Side-chain changes in a nanobody against holo-[acyl-carrier-protein] synthase

The target was bacterial holo-[acyl-carrier-protein] synthase: MMKQLGVDIVAVARIRTLGERYGERFLNRVYSASELSTCDRPDRWQCLAGRWAAKEAVIKLLPSRDLPTLREVEIAPGPEGAPIAVIRGTPWFNCSLSISHERDYAVAVAMVIQGEYGSMYESGDS

The starting nanobody, numbered sequentially like the target, was: QVQLVETGGGLVQPGGSLRLSCTASGFIFSIYYMTWYRQAPGKQRELVAVINSDGRVTNYTDSVRGRFTISRDNTKNMVYLQMNSLKPEDTAVYYCNVLGSSSWGQGTQVTVSS

Co-folded model of the target and the binder:
């Protein structure tokens, strides 16, 4: 049975400390090259912490068997704002995802939208 | 402003091949995932393929897996769809897009008919 709501909060300092101590070896275990490139900007650690929180929130929605790793849950940027969860290369359009952060913390919420379970449909006809 | 121009469609016999191209402009192409969709007459637009921003992760709808290949060239702001072993059910207008965007180009018509 799939859960309908996942939330996670991540301390920005935790991500920064791990990234600075272990470098790209550690970061590549959690983030794709695409995600690292997306976060190559002045608020890098907040951006990465937000994506970590988003990955965790998404994973909480999934059945407990055959869970993806954090690396396998990619958080794609959306050009109109909302990030999109892509699990092992498959976009999950039925998962509504929101990320917020302040200086010290990032939080993400993931919610399953009923009525389109399992669909890869994107609203192109609106 | 996202602008997308699809080319390469045409009429082809079953079993044939086509290569679609998409030129993208008006945004930072290299940070976004790109997609191909198709829409047959009277049908909803459906996702066909997706590619992540560096091109290393791809996926496909089941009906085209093994026959279609998505690729991209970030130096030219181009995305491609190589379509092999085409079937009449592949007949549709094909659109590229940025993953998550509601802005659509005109698409390119692919018709597979004997």
């Amino acid at each position: 049975m799939m859960k309908q709501l996942g939330v996670d909060i991540v301390a920005v300092a935790r991500i920064r400390t791990l990234g600075e101590r272990y470098g790209e070896r550690f970061l590549n275990r959690v983030y794709s090259a695409s995600e690292l490139s997306t976060c190559d900007r002045p608020d890098r650690w907040q951006c990465l912490a937000g994506r970590w929180a988003a990955k965790e929130a998404v994973i909480k929605l999934l059945p407990s068997r055959d869970l993806p790793t954090l690396r396998e849950v990619e958080i794609a940027p959306g050009p109109e704002g909302a990030p999109i969860a892509v699990i092992r290369g498959t976009p999950w359009f039925n998962c509504s995802l929101s990320i917020s952060h302040e200086r010290d913390y990032a939080v993400a919420v993931a919610m399953v939208i009923q009525g389109e379970y399992g669909s890869m449909y994107e609203s192109g006809d609106s | 402003q996202v602008q997308l121009v699809e080319t390469g469609g045409g009429l082809v016999q079953p079993g044939g091949s086509l290569r679609l191209s998409c030129t993208a402009s008006g945004f930072i192409f290299s940070i976004y995932y790109m997609t191909w969709y198709r829409q047959a007459p009277g049908k909803q637009r459906e996702l066909v393929a997706v590619i992540n921003s560096d091109g290393r992760v791809t996926n496909y709808t089941d009906s085209v897996r093994g026959r279609f290949t998505i690729s991209r060239d970030n130096t030219k702001n181009m995305v491609y769809l190589q379509m092999n072993s085409l079937k009449p059910e592949d007949t549709a207008v094909y659109y590229c897009n940025v993953l998550g965007s509601s802005s659509w180009g005109q698409g390119t018509q692919v018709t597979v008919s004997s």

All structures and binding outcomes described here were computed rather than measured.

The first design combined Ser53Val in CDR2 with Ser101Lys and Ser103Val in CDR3. Ser53 had hydrogen-bonded to the target's Ser34, Ser101 had grazed its Pro79 and Glu80, and Ser103 had lacked a steady partner. Against the starting sequence, the variant lost heavily on predicted affinity. No reliable pose emerged, although valine's lack of a hydroxyl for that bond may have contributed.

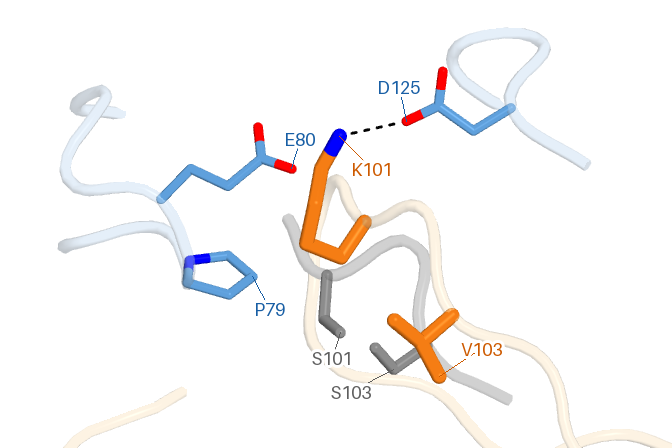
Ser101Lys and Ser103Val with target Pro79, Glu80 and Asp125, showing old side chains in gray, new ones in orange and target residues in blue. Only one of the repeated predictions is pictured each time, with dashes for its possible hydrogen bonds; a bond that most other predictions lack is treated as absent in the text.

Leu99Gln altered a CDR3 residue that rested against the target's Ile84, Pro91 and Phe93. Following this change, the modelled complex was less stable. The nanobody sat differently, with Gln99 hydrogen-bonding to the target backbone at Leu67 and Pro68 and touching Thr69. A polar amide probably suited the original hydrophobic patch poorly.

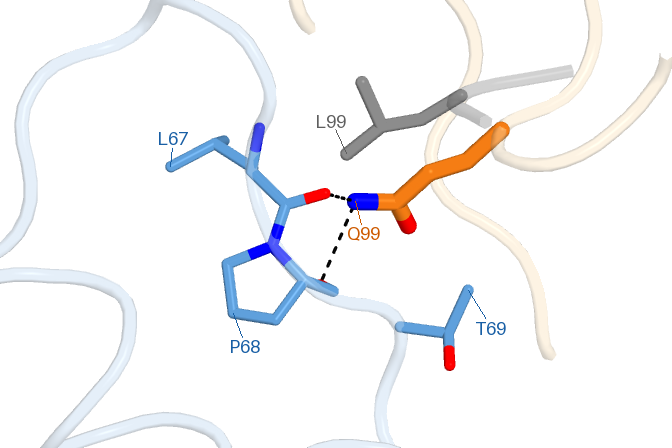
Leu99Gln with target Leu67, Pro68 and Thr69, the old binder superimposed on the new pose.

Ile28Thr and Ser102Asn came next. Ile28, in CDR1, had made no lasting contact, while Ser102 had hydrogen-bonded to the target's Glu80. With both in place, predicted affinity was higher. Neither new residue engaged the target steadily, so the contacts left the gain unexplained, but the Glu80 bond appeared dispensable. This design became the parent sequence, the basis for further changes and comparisons.

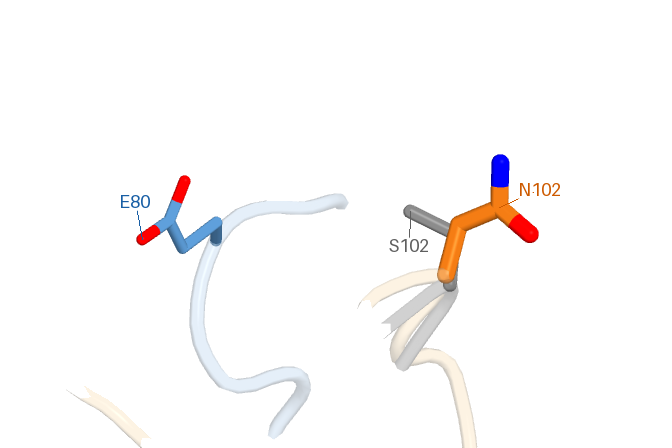
Ser102Asn with target Glu80.

In CDR1, Ile31Gln and Tyr32Pro replaced an isoleucine that brushed the target's Thr38 and Pro77 and a tyrosine that lay along its Pro77, Gly78 and Pro79. The variant fell far behind the parent sequence in predicted affinity and could not be placed reliably. Proline may have both removed a broad contact surface and distorted the loop.

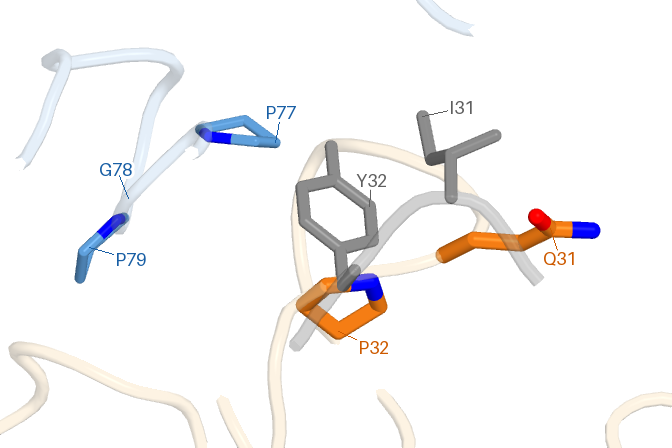
Tyr32Pro and Ile31Gln with target Pro77, Gly78 and Pro79.

Leu99Phe put an aromatic ring in place of the leucine contacting the target's Ile84, Pro91 and Phe93. The complex was predicted to be much less stable and had no well-defined arrangement. Hydrophobicity alone seemed insufficient here, perhaps because a rigid ring could not fit where the branched leucine did.

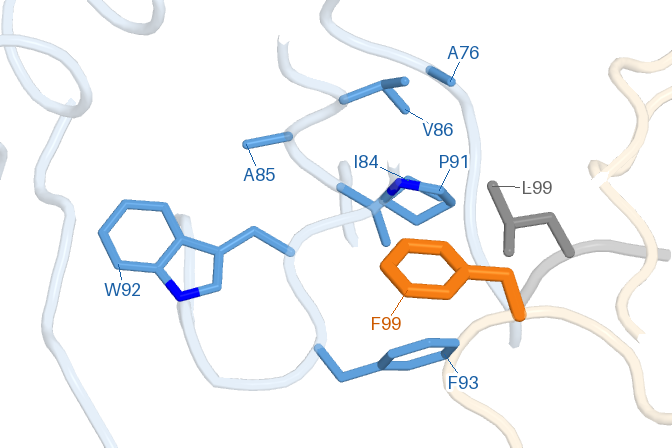
Leu99Phe with target residues including Ile84, Pro91 and Phe93.

Tyr33Phe was paired with Ser53Arg. Tyr33, in CDR1, had hydrogen-bonded to the target's Glu74 and covered its Ala76 and Val86, while Ser53 had bonded to its Ser34. Once both changes were present, expected affinity was far lower. Phe33 touched the same three residues without the bond, and Arg53 leaned on Ser34 while bonding to the target's Thr38. Both original hydrogen bonds were gone, and their effects could not be separated.

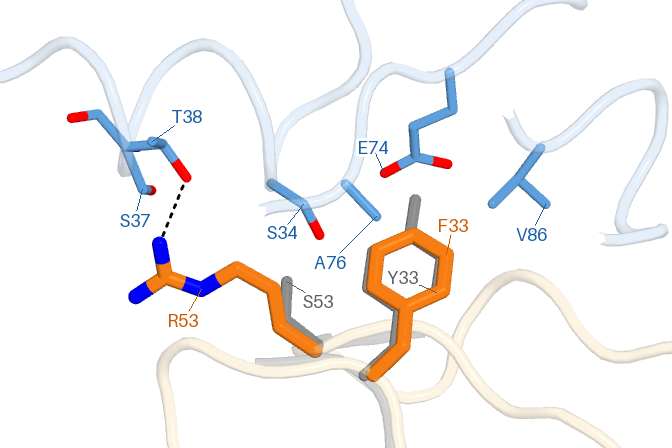
Tyr33Phe and Ser53Arg with target residues including Ser34, Thr38, Glu74, Ala76 and Val86.

Another design carried Ile31Phe, Tyr33Lys and Ser101Trp. Ile31 and Ser101 had made only glancing contacts, whereas Tyr33 had engaged the target's Glu74, Ala76 and Val86. This variant lost to the parent sequence by a wide margin in predicted affinity, with no dependable pose. Although lysine could in principle pair with Glu74, it may have covered the adjacent nonpolar surface poorly.

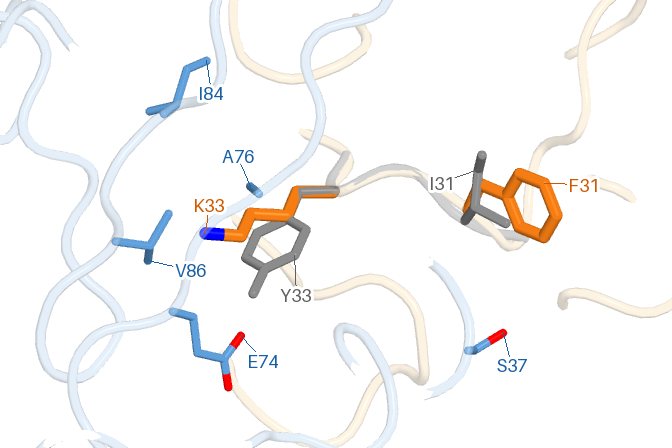
Tyr33Lys and Ile31Phe, overlaid on the earlier design's pose, with target residues including Glu74, Ala76 and Val86.

Tyr33Met, Val50Thr and Ser101Leu changed the same tyrosine, a CDR2 valine resting on the target's Pro91, and a serine skimming its Pro79. The resulting complex was computed to be much less stable. Met33 retained Ala76 and Val86 but lost Glu74, and the nanobody's Leu47 lost the target's Met120. Thr50 kept Pro91 and bonded to the target's Gly89 backbone, while Leu101 settled against Pro79. These additions apparently failed to offset the losses.

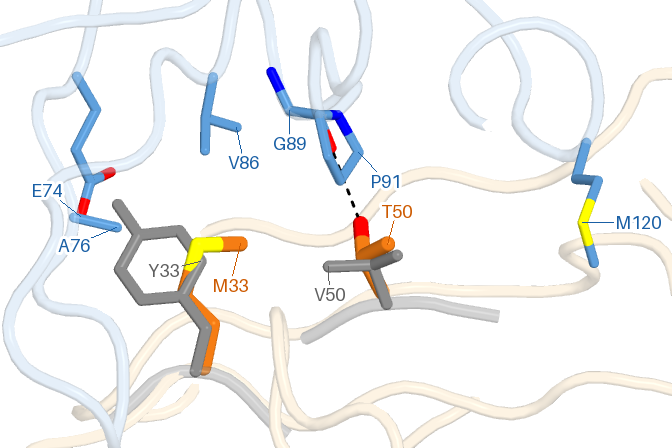
Tyr33Met and Val50Thr with target residues including Glu74, Ala76, Val86, Gly89 and Pro91.

Tyr32Ser, Asp54Glu and Leu99Ala were introduced together. Tyr32 had covered the target's Pro77 to Pro79, Asp54 in CDR2 had grazed its Ala33 and Ser34, and Leu99 had occupied the hydrophobic patch. Predicted affinity was far lower, and no credible pose was found. Shortening two large side chains plausibly removed too much packing surface.

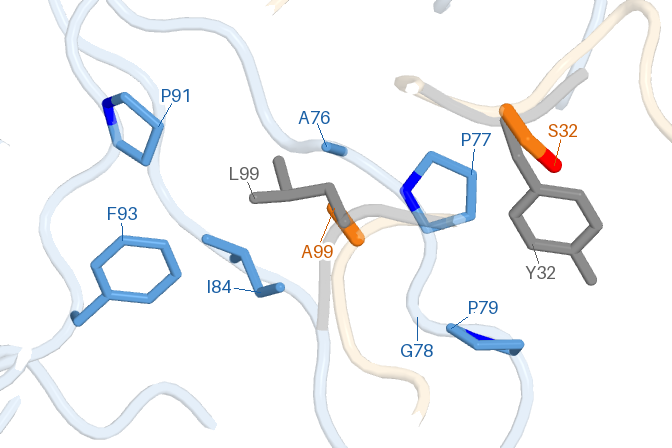
Leu99Ala and Tyr32Ser, overlaid on the earlier design's pose, with target residues including Pro77, Pro79, Ile84, Pro91 and Phe93.

Tyr32Val and Ser101Thr replaced two residues near the target's Pro79, which the tyrosine contacted firmly and the serine lightly. Against the parent sequence, the variant lost on predicted affinity. Thr101 pressed against the target's Pro79 and Glu80, but Val32 scarcely reached Pro79 and missed Pro77 and Gly78. Valine was probably a poor substitute for a flat ring along this stretch.

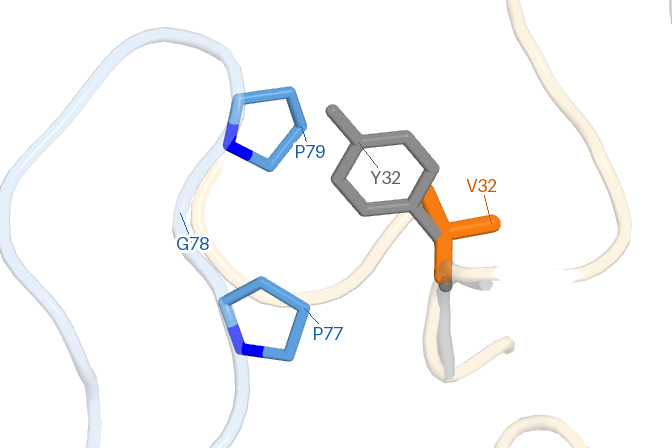
Tyr32Val with target Pro77, Gly78 and Pro79.

Asn59Gln in CDR2 accompanied Gly100Pro in CDR3. Asn59 had touched the target's Gly89 and hydrogen-bonded to its Thr90, while Gly100 had brushed its Pro79 and Ile84. Following these changes, the modelled complex was much less stable and its geometry uncertain. Proline may have constrained the backbone beside Leu99, though the longer glutamine could also have interfered.

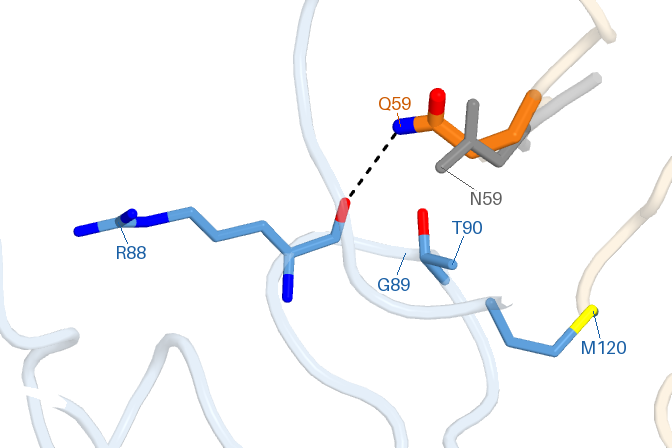
Asn59Gln with target Arg88, Gly89, Thr90 and Met120.

Tyr33Trp alone replaced the tyrosine that bonded to the target's Glu74 and covered its Ala76 and Val86. With tryptophan in the sequence, predicted affinity was higher. The indole lay against all three residues without the hydrogen bond, suggesting that broad aromatic coverage mattered more than the hydroxyl. The change entered the parent sequence.

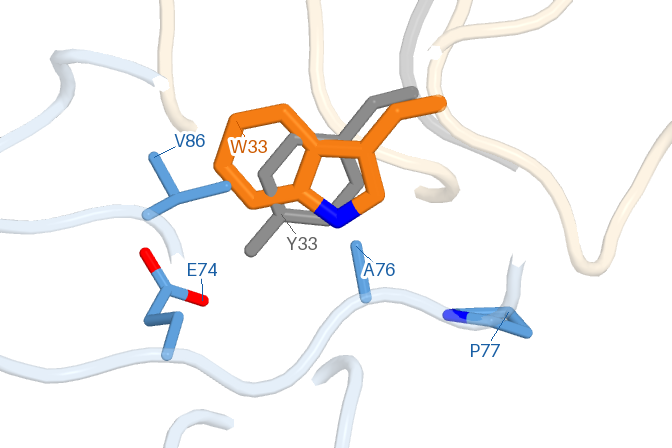
Tyr33Trp with target Glu74, Ala76, Pro77 and Val86.

Val57Thr in CDR2 was combined with Val98Ile in CDR3. Val57 had only skimmed the target's Glu74 and Gly89, and Val98 had rested on its Pro79. The variant beat the parent sequence on predicted affinity, and both changes were kept. Thr57 hydrogen-bonded to Glu74, whereas Ile98 met Pro79 only lightly. A hydroxyl beside the carboxylate offered a plausible explanation, but neither change was tested alone.

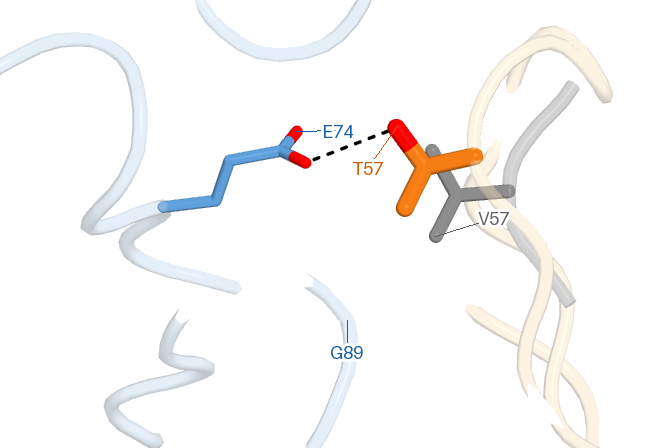
Val57Thr with target Glu74 and Gly89.

Val50Ser, Ser53Arg and Asn102Gln altered residues that respectively rested on the target's Pro91, bonded to its Ser34 and grazed its Ser123. The complex was predicted to be much less stable. The pose shifted, Ser50 hardly reached Pro91, Arg53 touched Ser34 without bonding, and Gln102 had no steady partner. The nanobody's Trp33 and Thr57 both lost the target's Glu74, despite gaining contacts elsewhere. Arginine had now featured in two large losses, hinting that it was too bulky at position 53.

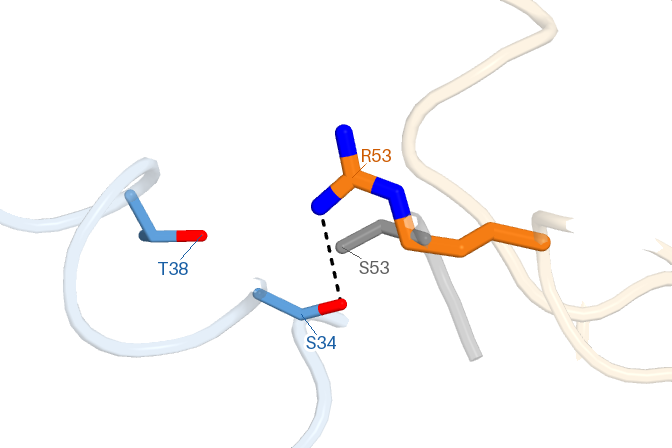
Ser53Arg with target Ser34 and Thr38.

Ile31Ser, Ser53Asp and Asp54Thr followed. Ile31 had lightly touched the target's Thr38 and Pro77, and both Ser53 and Asp54 had hydrogen-bonded to its Ser34, the latter to the backbone. With these changes, expected affinity was lower. Ser31 still brushed Pro77 and Asp53 kept its bond, but Thr54 disengaged and the nanobody's Thr57 lost its bond to the target's Glu74. A weakened CDR2 network was a likely cause.

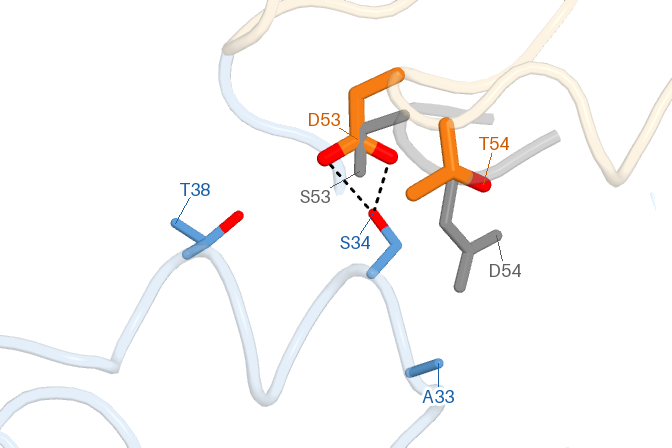
Ser53Asp and Asp54Thr with target Ala33, Ser34 and Thr38.

A further design carried Ile31Lys, Arg56Gly and Asn59Ser. Ile31 had been peripheral, Arg56 in CDR2 had grazed the target's Ala33, and Asn59 had bonded to its Gly89 backbone and Thr90. The variant won on predicted affinity and became the parent sequence. Lys31 just reached the target's Pro77, Gly56 had no steady contact, and Ser59 preserved the Gly89 bond but not the one to Thr90. These contacts did not account for the improvement.

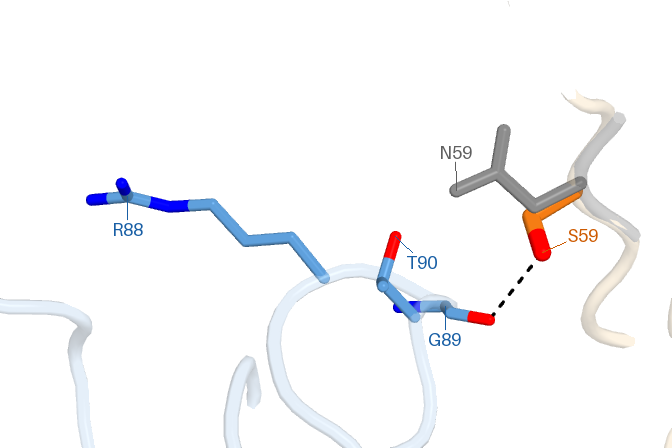
Asn59Ser with target Arg88, Gly89 and Thr90.

Tyr32Leu and Gly100Thr replaced the ring along the target's Pro77 to Pro79 and the glycine skimming its Pro79, Ile84 and Phe93. The modelled complex was much less stable. Thr100 pressed against its three neighbours, but the pose moved and Leu32 made no lasting contact. The nanobody's Leu47, Asp54 and Ile98 also lost packing against the target. Added bulk at position 100, loss of the ring, or both may have unseated the binder.

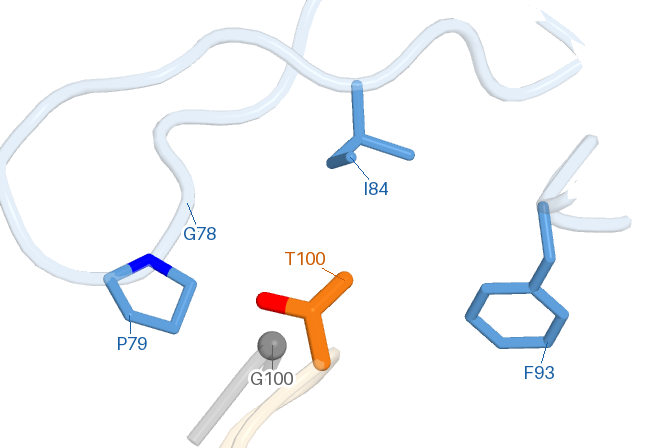
Gly100Thr with target Gly78, Pro79, Ile84 and Phe93.

The best design overall therefore carried Ile28Thr, Ile31Lys, Tyr33Trp, Arg56Gly, Val57Thr, Asn59Ser, Val98Ile and Ser102Asn. Its interface was confidently modelled, and its predicted binding far exceeded that of the starting nanobody. Its sequence was: QVQLVETGGGLVQPGGSLRLSCTASGFTFSKYWMTWYRQAPGKQRELVAVINSDGGTTSYTDSVRGRFTISRDNTKNMVYLQMNSLKPEDTAVYYCNILGSNSWGQGTQVTVSS

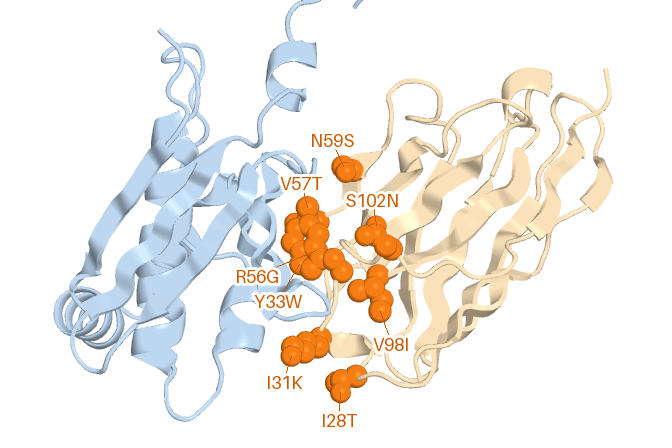
The final complex, with the target in pale blue, the binder in pale orange and side chains differing from the start as orange spheres.

The predictions favored a binder that covered the target's nonpolar surfaces with well-fitted side chains. Tryptophan at position 33 spanned the target's Glu74, Ala76 and Val86, and leucine at 99 fitted its Ile84, Pro91 and Phe93; these preferences had the firmest support, coming from single changes. Tyrosine at 32 lay along the target's Pro77 to Pro79, while the binder's Ile98 contacted Pro79 and its Leu47 and Val50 contacted Pro91. In CDR2, the predictions favored compact polar residues, with Ser53 and Asp54 at the target's Ser34, Asn52 and Thr57 bonding to its Glu74, and Ser59 bonding to its Gly89 backbone.

The predictions disfavored glutamine or phenylalanine at binder position 99. On the weaker evidence of combined changes, they also disfavored nonaromatic residues at 32 or 33, polar residues at 50, arginine at 53, and replacement of Gly100. Added contacts were of little predicted value when the established ones were lost.